# Mutating a minibinder against a hemerythrin family protein

The target was a hemerythrin family protein from a Rhodospirillales bacterium.

Target sequence: MPLTLWTDKYEVGVESLDADHIIIFSLINYIDEAIRLDASQKTIHRMLRVLILLAVEHFQREEILMNKNAYPDTKAHTAEHHKIVKKLQSLIEAYEKSPTANVSGEIINVLAAWMNGHVMETDMRYRPFLTGQEASPRDAASEQPQAEPEQPVGSGP

Starting minibinder: DSFEEFKRLAKEYFRRFRAFVEKKGDDFDYLLDLLDDELDDVEDVDDYFDFRVAFILAIYRVKDKYEDNEKFVNIMFRFLKRLNDAFRR

Predicted complex (target, then binder):
């Protein structure tokens, strides 16, 4: 059973960022699987380095888009990114000194829990500003993926 | 489940993705070149965990290269959703 399962409820409505989220969730699950199957610490370390790189690049992409769209809470949102990056850097340093399944497991659990809360709470707030909806505090309209209607909250109701 | 099954599905999805991009015409020639380069690296990977990382990283690198093309990002996102649903089940 995957540690983090991306589903349509995580859609923030910016396709570039939603794609990043799927990719990051997938990589978290691949590393969790590798830990559970006793992959070598060398392999797990390589996988963790890729995950951290992709997470940092994703945060930068979000920050660029928030700034471009004059999202009012950009500073607070960026501070959440800085906090998790600092925590992950600290955990990675500890892992590099003692590469065990317990430490790598903590890294994955921390990031998985953080991603769930961050995407569902903090990212959702930028939706009306980044999707070309209204840039003020009015509710965002629904957006549509290709064939299936999608309705996070905020659509028309 | 098994390495060989995952490899077969990954190759199938890359084939379908490449065919779809080819239908979009000359504007995606750089994308096709990048896709071919990434797929070459993925096909040679012989470790299960390294293959899974290489697979998702190939997708990420192609997406990252063409971030400014909204039509392609839309296509990539829809493909990722289908891939996510397929491997979830």
């Amino acid at each position: 059973m995957p540690l983090t399962l991306w589903t349509d409820k995580y859609e923030v409505g910016v396709e570039s960022l939603d794609a990043d989220h799927i990719i990051i969730f997938s990589l978290i699950n691949y590393i969790d699987e590798a830990i559970r199957l006793d992959a070598s610490q060398k392999t797990i370390h390589r996988m963790l380095r890729v995950l951290i790189l992709l997470a940092v690049e994703h945060f930068q992409r979000e920050e660029i888009l928030m700034n471009k769209n004059a999202y009012p809470d950009t500073k607070a949102h960026t501070a959440e990114h800085h906090k998790i990056v600092k925590k992950l850097q600290s955990l990675i340093e500890a892992y590099e000194k003692s590469p065990t399944a317990n430490v790598s497991g903590e890294i994955i659990n921390v990031l998985a829990a953080w991603m769930n809360g961050h995407v569902m709470e903090t990212d959702m707030r930028y939706r009306p500003f980044l999707t070309g909806q209204e840039a003020s505090p009015r509710d965002a309209a629904s957006e549509q993926p290709q064939a299936e209607p999608e309705q996070p909250v905020g659509s028309g109701p | 489940d098994s390495f060989e099954e995952f490899k077969r599905l990954a190759k199938e999805y890359f084939r379908r993705f490449r065919a779809f991009v080819e239908k979009k015409g000359d504007d995606f020639d750089y994308l096709l070149d990048l896709l071919d380069d990434e797929l070459d690296d993925v096909e040679d990977v012989d470790d299960y965990f390294d293959f899974r990382v290489a697979f998702i990283l190939a997708i990420y690198r192609v997406k990252d290269k063409y971030e400014d093309n909204e039509k392609f990002v839309n296509i990539m996102f829809r493909f990722l959703k289908r891939l996510n649903d397929a491997f979830r089940r």

All structures, and the effect of each mutation on binding, were inferred from computer predictions rather than measured.

## The start of helix 3 and its partner helix 4

The first variant, D50A in binder helix 3, decreased predicted affinity. D50 had formed a salt bridge with target R46, whereas alanine made no lasting contact. The binder also shifted, and its Y48 lost touch with target E33. The charge pair may have helped hold this end of the helix in place.

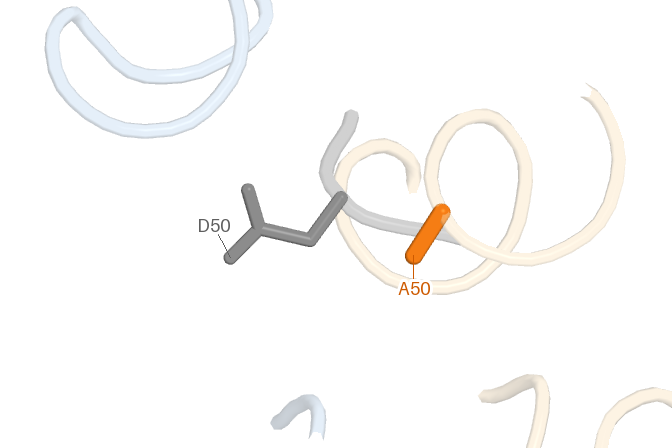
D50A with the old binder laid onto the new pose, the old side chain gray and the new one orange; target residues, blue in close-ups, are too distant to be drawn here. The close-ups each come from a single predicted structure, whose polar contacts are dashed; the text counts only contacts that most of the models share.

Combining F49Y in helix 3 with F77I in helix 4 gave a poorer predicted binder. Tyrosine kept F49's contacts with target A34, L37, A39, T43 and M47, but not E33. The smaller isoleucine still met target E15, A19 and I22 but no longer reached W6, E11 or D18. Reduced packing was a plausible cause, though neither mutation was tested alone.

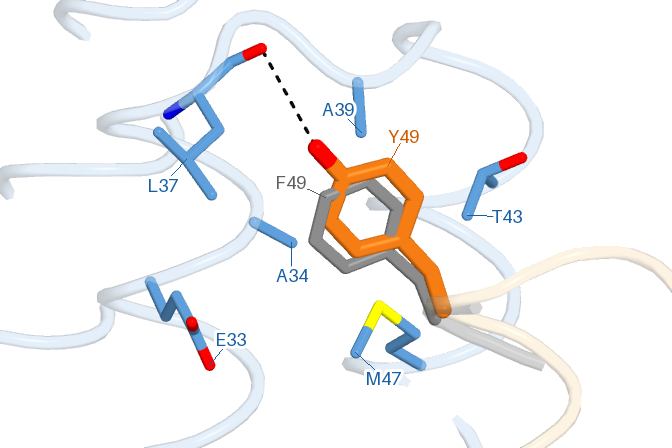
F49Y beside target E33, A34, L37, A39, T43 and M47.

With Y48R, predicted affinity was essentially unchanged, and the starting design remained the running best. Y48 had rested against target E33 and hydrogen-bonded to it. Arginine formed no stable contact despite its complementary charge. The tyrosine's interaction may have been dispensable, or offset by new hydrogen bonds from binder D46 to target S40.

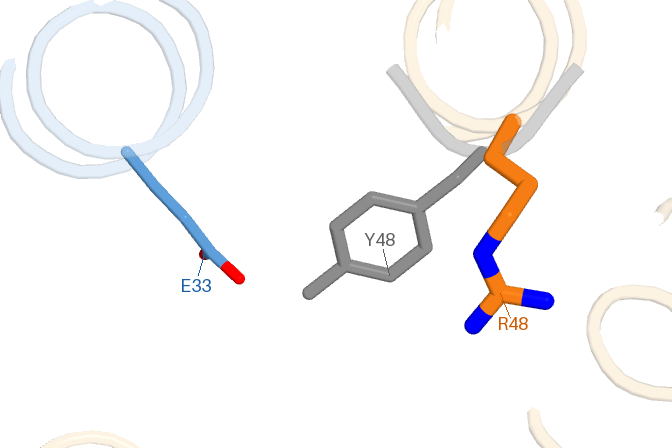
Y48R with target E33.

## Across the faces of helices 3 and 4

Y60E, further along helix 3, also left predicted affinity about where it was, and was not carried forward. Y60 had lain against target I23, L54 and E57, with hydrogen bonds to target E57 and R61. Glutamate kept the I23 and L54 contacts, but lost the hydrogen bonds and brought a negative charge near E57. Those bonds were apparently not essential.

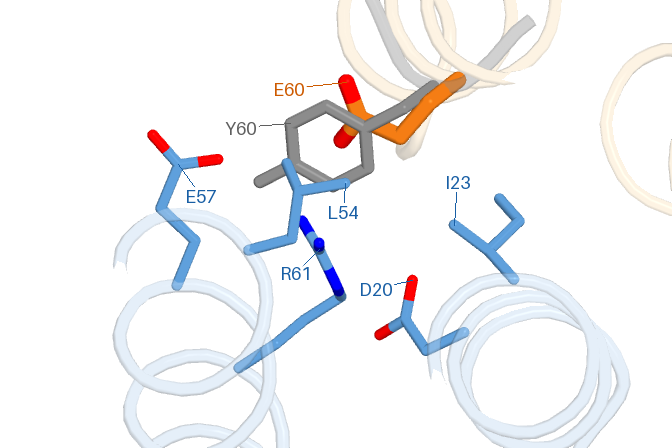
Y60E among target D20, I23, L54, E57 and R61.

Predicted affinity decreased with K81A in helix 4. The lysine had leaned on target W6 and formed salt bridges with target D8 and E11. Alanine kept none of this, and the binder settled into a different position. A long, positive side chain seemed to suit this site, where an aromatic ring lies beside acidic groups.

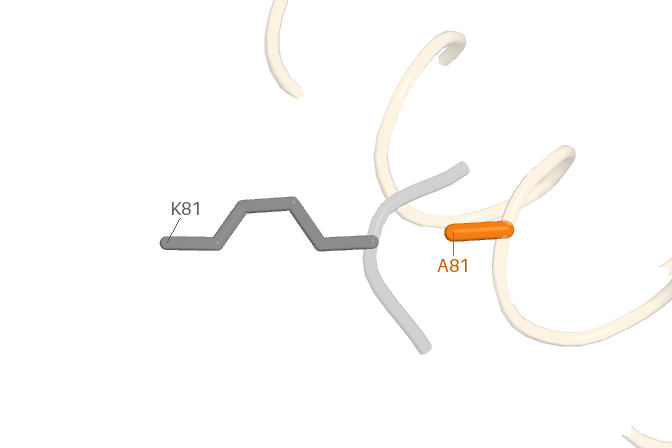
K81A with the old binder laid onto the new pose and no target residue near enough to draw.

Y60I made a much poorer predicted binder. Like glutamate, isoleucine still touched target I23 and L54 while giving up the hydrogen bonds, so losing those bonds could not by itself explain the large drop. Its branching near the backbone may have fitted this helical position badly, but the contacts did not settle the matter.

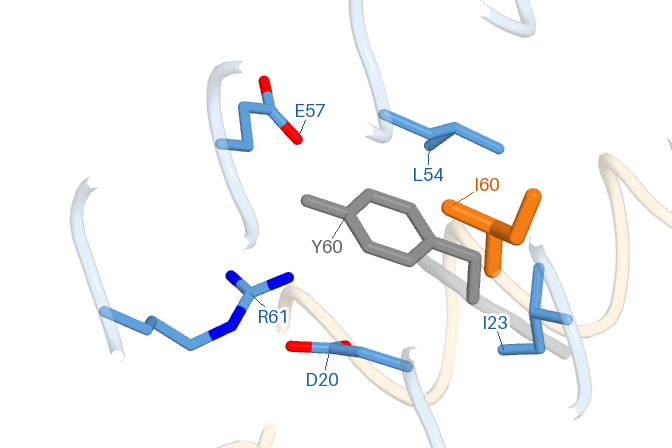
Y60I among target D20, I23, L54, E57 and R61.

When R52Y and F55Q were made together in helix 3, predicted affinity decreased sharply. Tyrosine preserved R52's contact with target Y30 but could not replace its salt bridge to target E33. Position 55 had no persistent target contact with either side chain, and the binder as a whole moved. The lost charge pair could have been responsible, as could a polar glutamine weakening the binder's own packing.

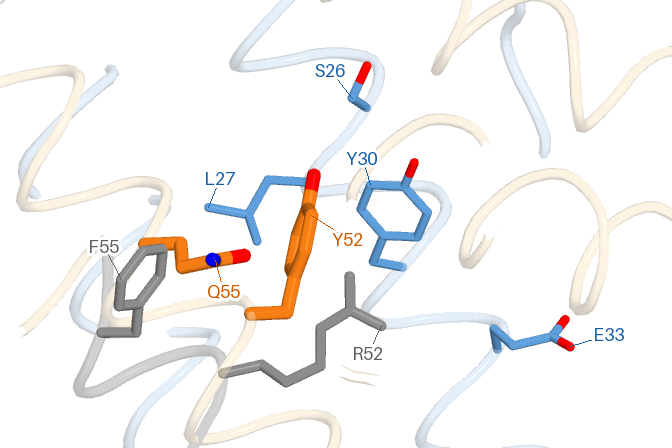
R52Y and F55Q near target S26, L27, Y30 and E33.

The variant pairing Y60W with L80K was a poorer predicted binder. Tryptophan retained target I23, L54 and the hydrogen bond to E57, and reached D20 and I24, but lost the bond to target R61. In helix 4, L80 had sat against target A19, I22 and I23; lysine gave up A19 and hydrogen-bonded to target S26. Placing a charge on this nonpolar patch may have been costly, although the two effects could not be separated.

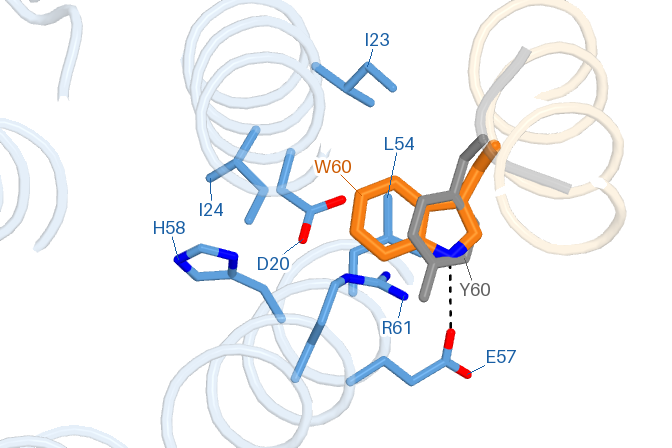
Y60W surrounded by target D20, I23, I24, L54, E57, H58 and R61.

## The middle of helix 3

I56L increased predicted affinity and became the running best. Isoleucine had contacted target I23 and Y30. Leucine kept Y30 and exchanged I23 for target S26 and L27. The two side chains are the same size, so the gain probably came from shape: leucine branches farther from the backbone, which may have fitted the target helix more closely, and it is generally more comfortable in a helix.

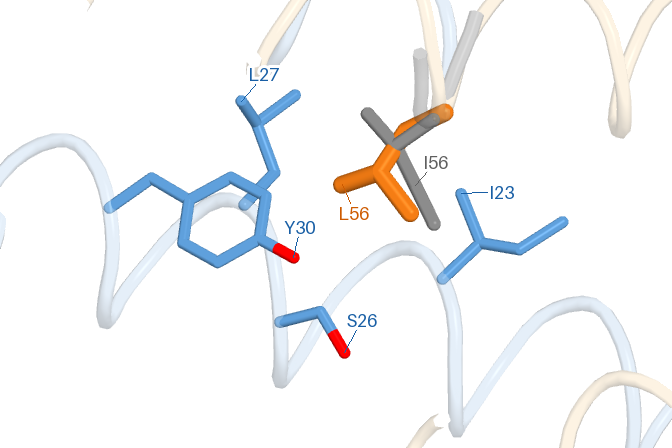
I56L against target I23, S26, L27 and Y30.

Adding L57Y and Y60F to this new running best decreased predicted affinity. Tyrosine at 57 kept leucine's contacts with target V50 and L54 and added L53. Phenylalanine at 60 stayed against target I23, L54 and E57 without hydrogen bonding. Since Y60E had tolerated losing those bonds, the bulkier residue at 57 was a reasonable suspect, though it was not isolated.

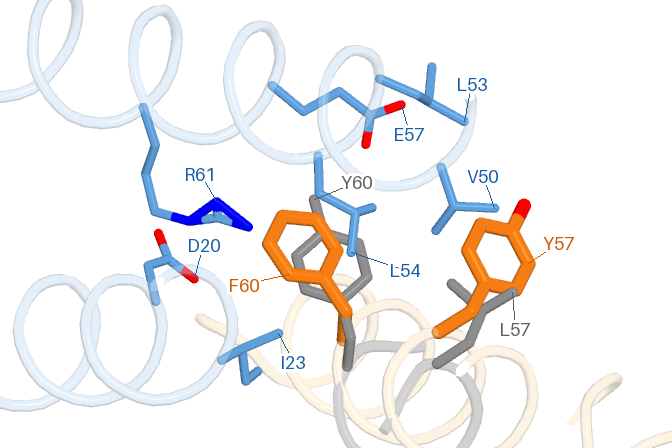
L57Y and Y60F with target D20, I23, V50, L53, L54, E57 and R61.

## Around target Y30 and E33

A large decrease in predicted affinity followed R52M with R61K, both in binder helix 3. Methionine maintained the contact with target Y30, but the salt bridge to target E33 disappeared. Binder position 61 had no regular partner on the target before or after. Nearby, binder Y48 lost its hydrogen bond to E33, and F49 lost target A39 and T43, suggesting that this end of the interface had loosened.

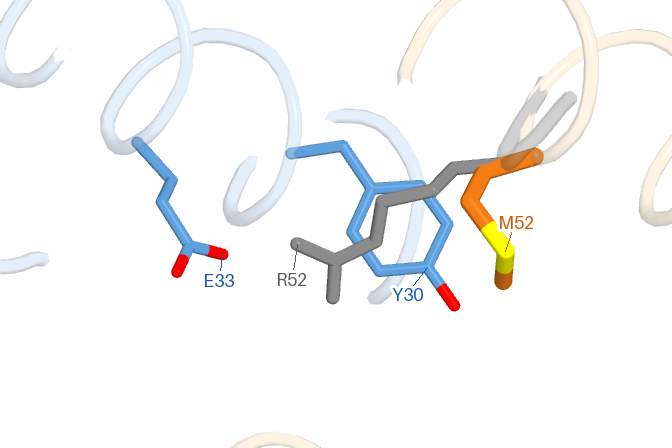
R52M next to target Y30 and E33.

L80F and L83Q, together in helix 4, produced a far poorer predicted binder. Phenylalanine kept target I22 and I23 but traded A19 for S26. L83 had made no sustained target contact, and glutamine only grazed target Y30. The binder was displaced, perhaps because the ring crowded the interface or because glutamine disturbed the binder's nonpolar interior.

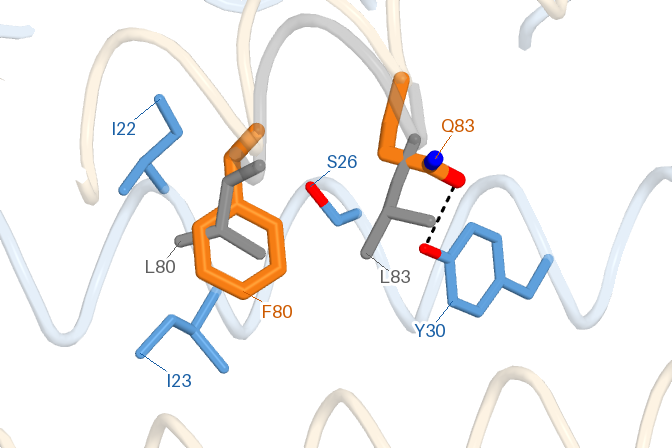
L80F and L83Q with target I22, I23, S26 and Y30, the old binder laid onto the new pose.

R52M, this time with I59L in the same helix, decreased predicted affinity. Methionine again touched target Y30 without pairing with E33, while leucine at 59 brushed target I23, where isoleucine had made no consistent contact. Every variant that replaced R52 had lost the salt bridge and fared worse. That pointed to the arginine's importance, though each carried a second mutation.

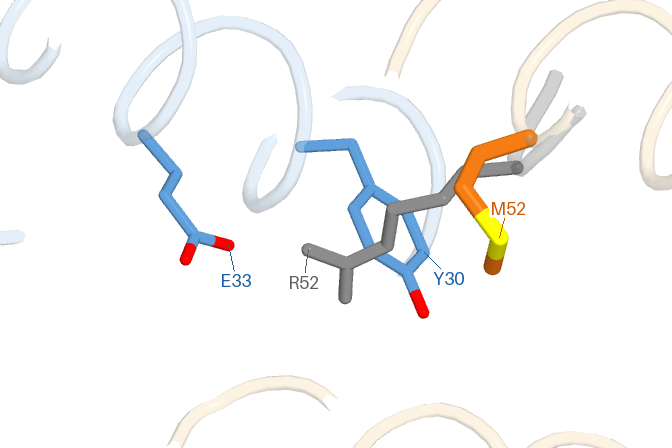
R52M beside target Y30 and E33.

## The ends of the interface and the binder's scaffold

Making F49L alongside N84K yielded a poorer predicted binder. Leucine still reached target A34 and T43 but fell short of L37, A39 and M47. In helix 4, N84 had hydrogen-bonded to the backbone of target W6 and touched I22; lysine merely rested against W6. Either the smaller nonpolar footprint or the missing hydrogen bond could have accounted for the result.

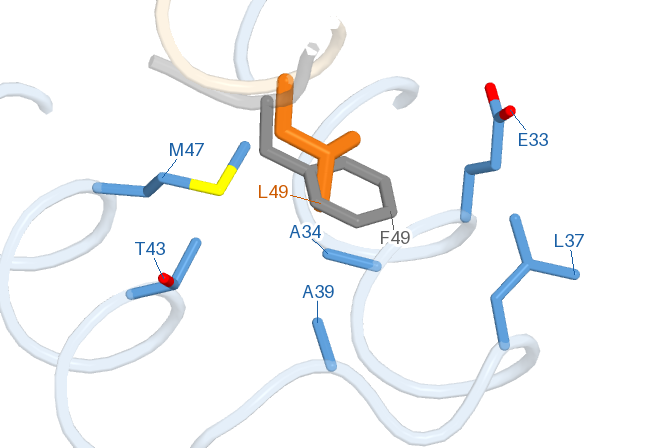
F49L with target E33, A34, L37, A39, T43 and M47.

Y30K in binder helix 2, combined with A86L in helix 4, increased predicted affinity, and both were kept. Neither position held a contact with the target before or after. Elsewhere, binder F49 regained target E33 and L56 picked up target I23. The mutations may have acted through the binder's fold, but the contacts offered no direct explanation and neither could be credited alone.

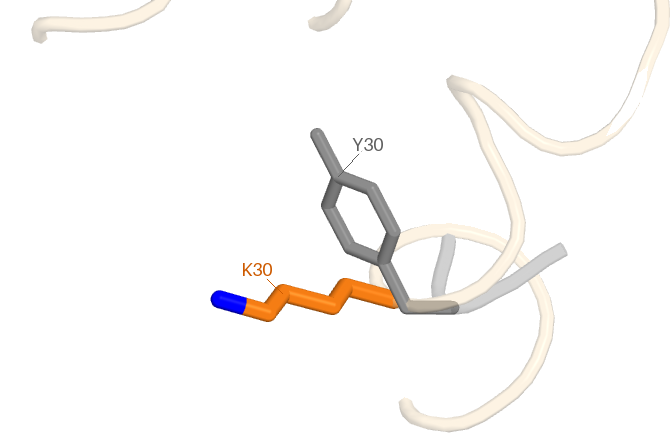
Binder Y30K, with no target residue close enough to be drawn.

## What the predictions favor

The best design overall carried Y30K, I56L and A86L. It was a better predicted binder than the start, with a confidently modelled interface.

Final sequence: DSFEEFKRLAKEYFRRFRAFVEKKGDDFDKLLDLLDDELDDVEDVDDYFDFRVAFLLAIYRVKDKYEDNEKFVNIMFRFLKRLNDLFRR

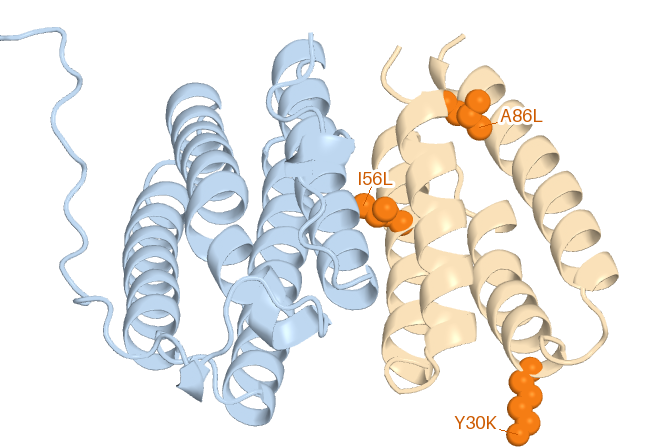
The final complex, with the target pale blue, the binder pale orange and the side chains that differ from the start as orange spheres.

The predictions favored a nonpolar face on binder helices 3 and 4, shaped to the target. The clearest preference was leucine at 56, against target I23, S26, L27 and Y30. Evidence from paired mutations also supported phenylalanine at 49 by target L37 and M47, phenylalanine at 77 by target W6 and I22, and leucine at 57 and 80.

Around that face, they favored complementary charges: binder D50 with target R46, binder K81 with target D8 and E11, and probably binder R52 with target E33. N84's hydrogen bond to the target backbone may also have helped. Binder position 48 accepted tyrosine or arginine, and position 60 tyrosine or glutamate.

The changes to avoid, by these predictions, were alanine at 50 or 81, isoleucine at 60 and, less certainly, an uncharged residue at 52, smaller side chains at 49 or 77, and glutamine in place of the binder's nonpolar F55 or L83.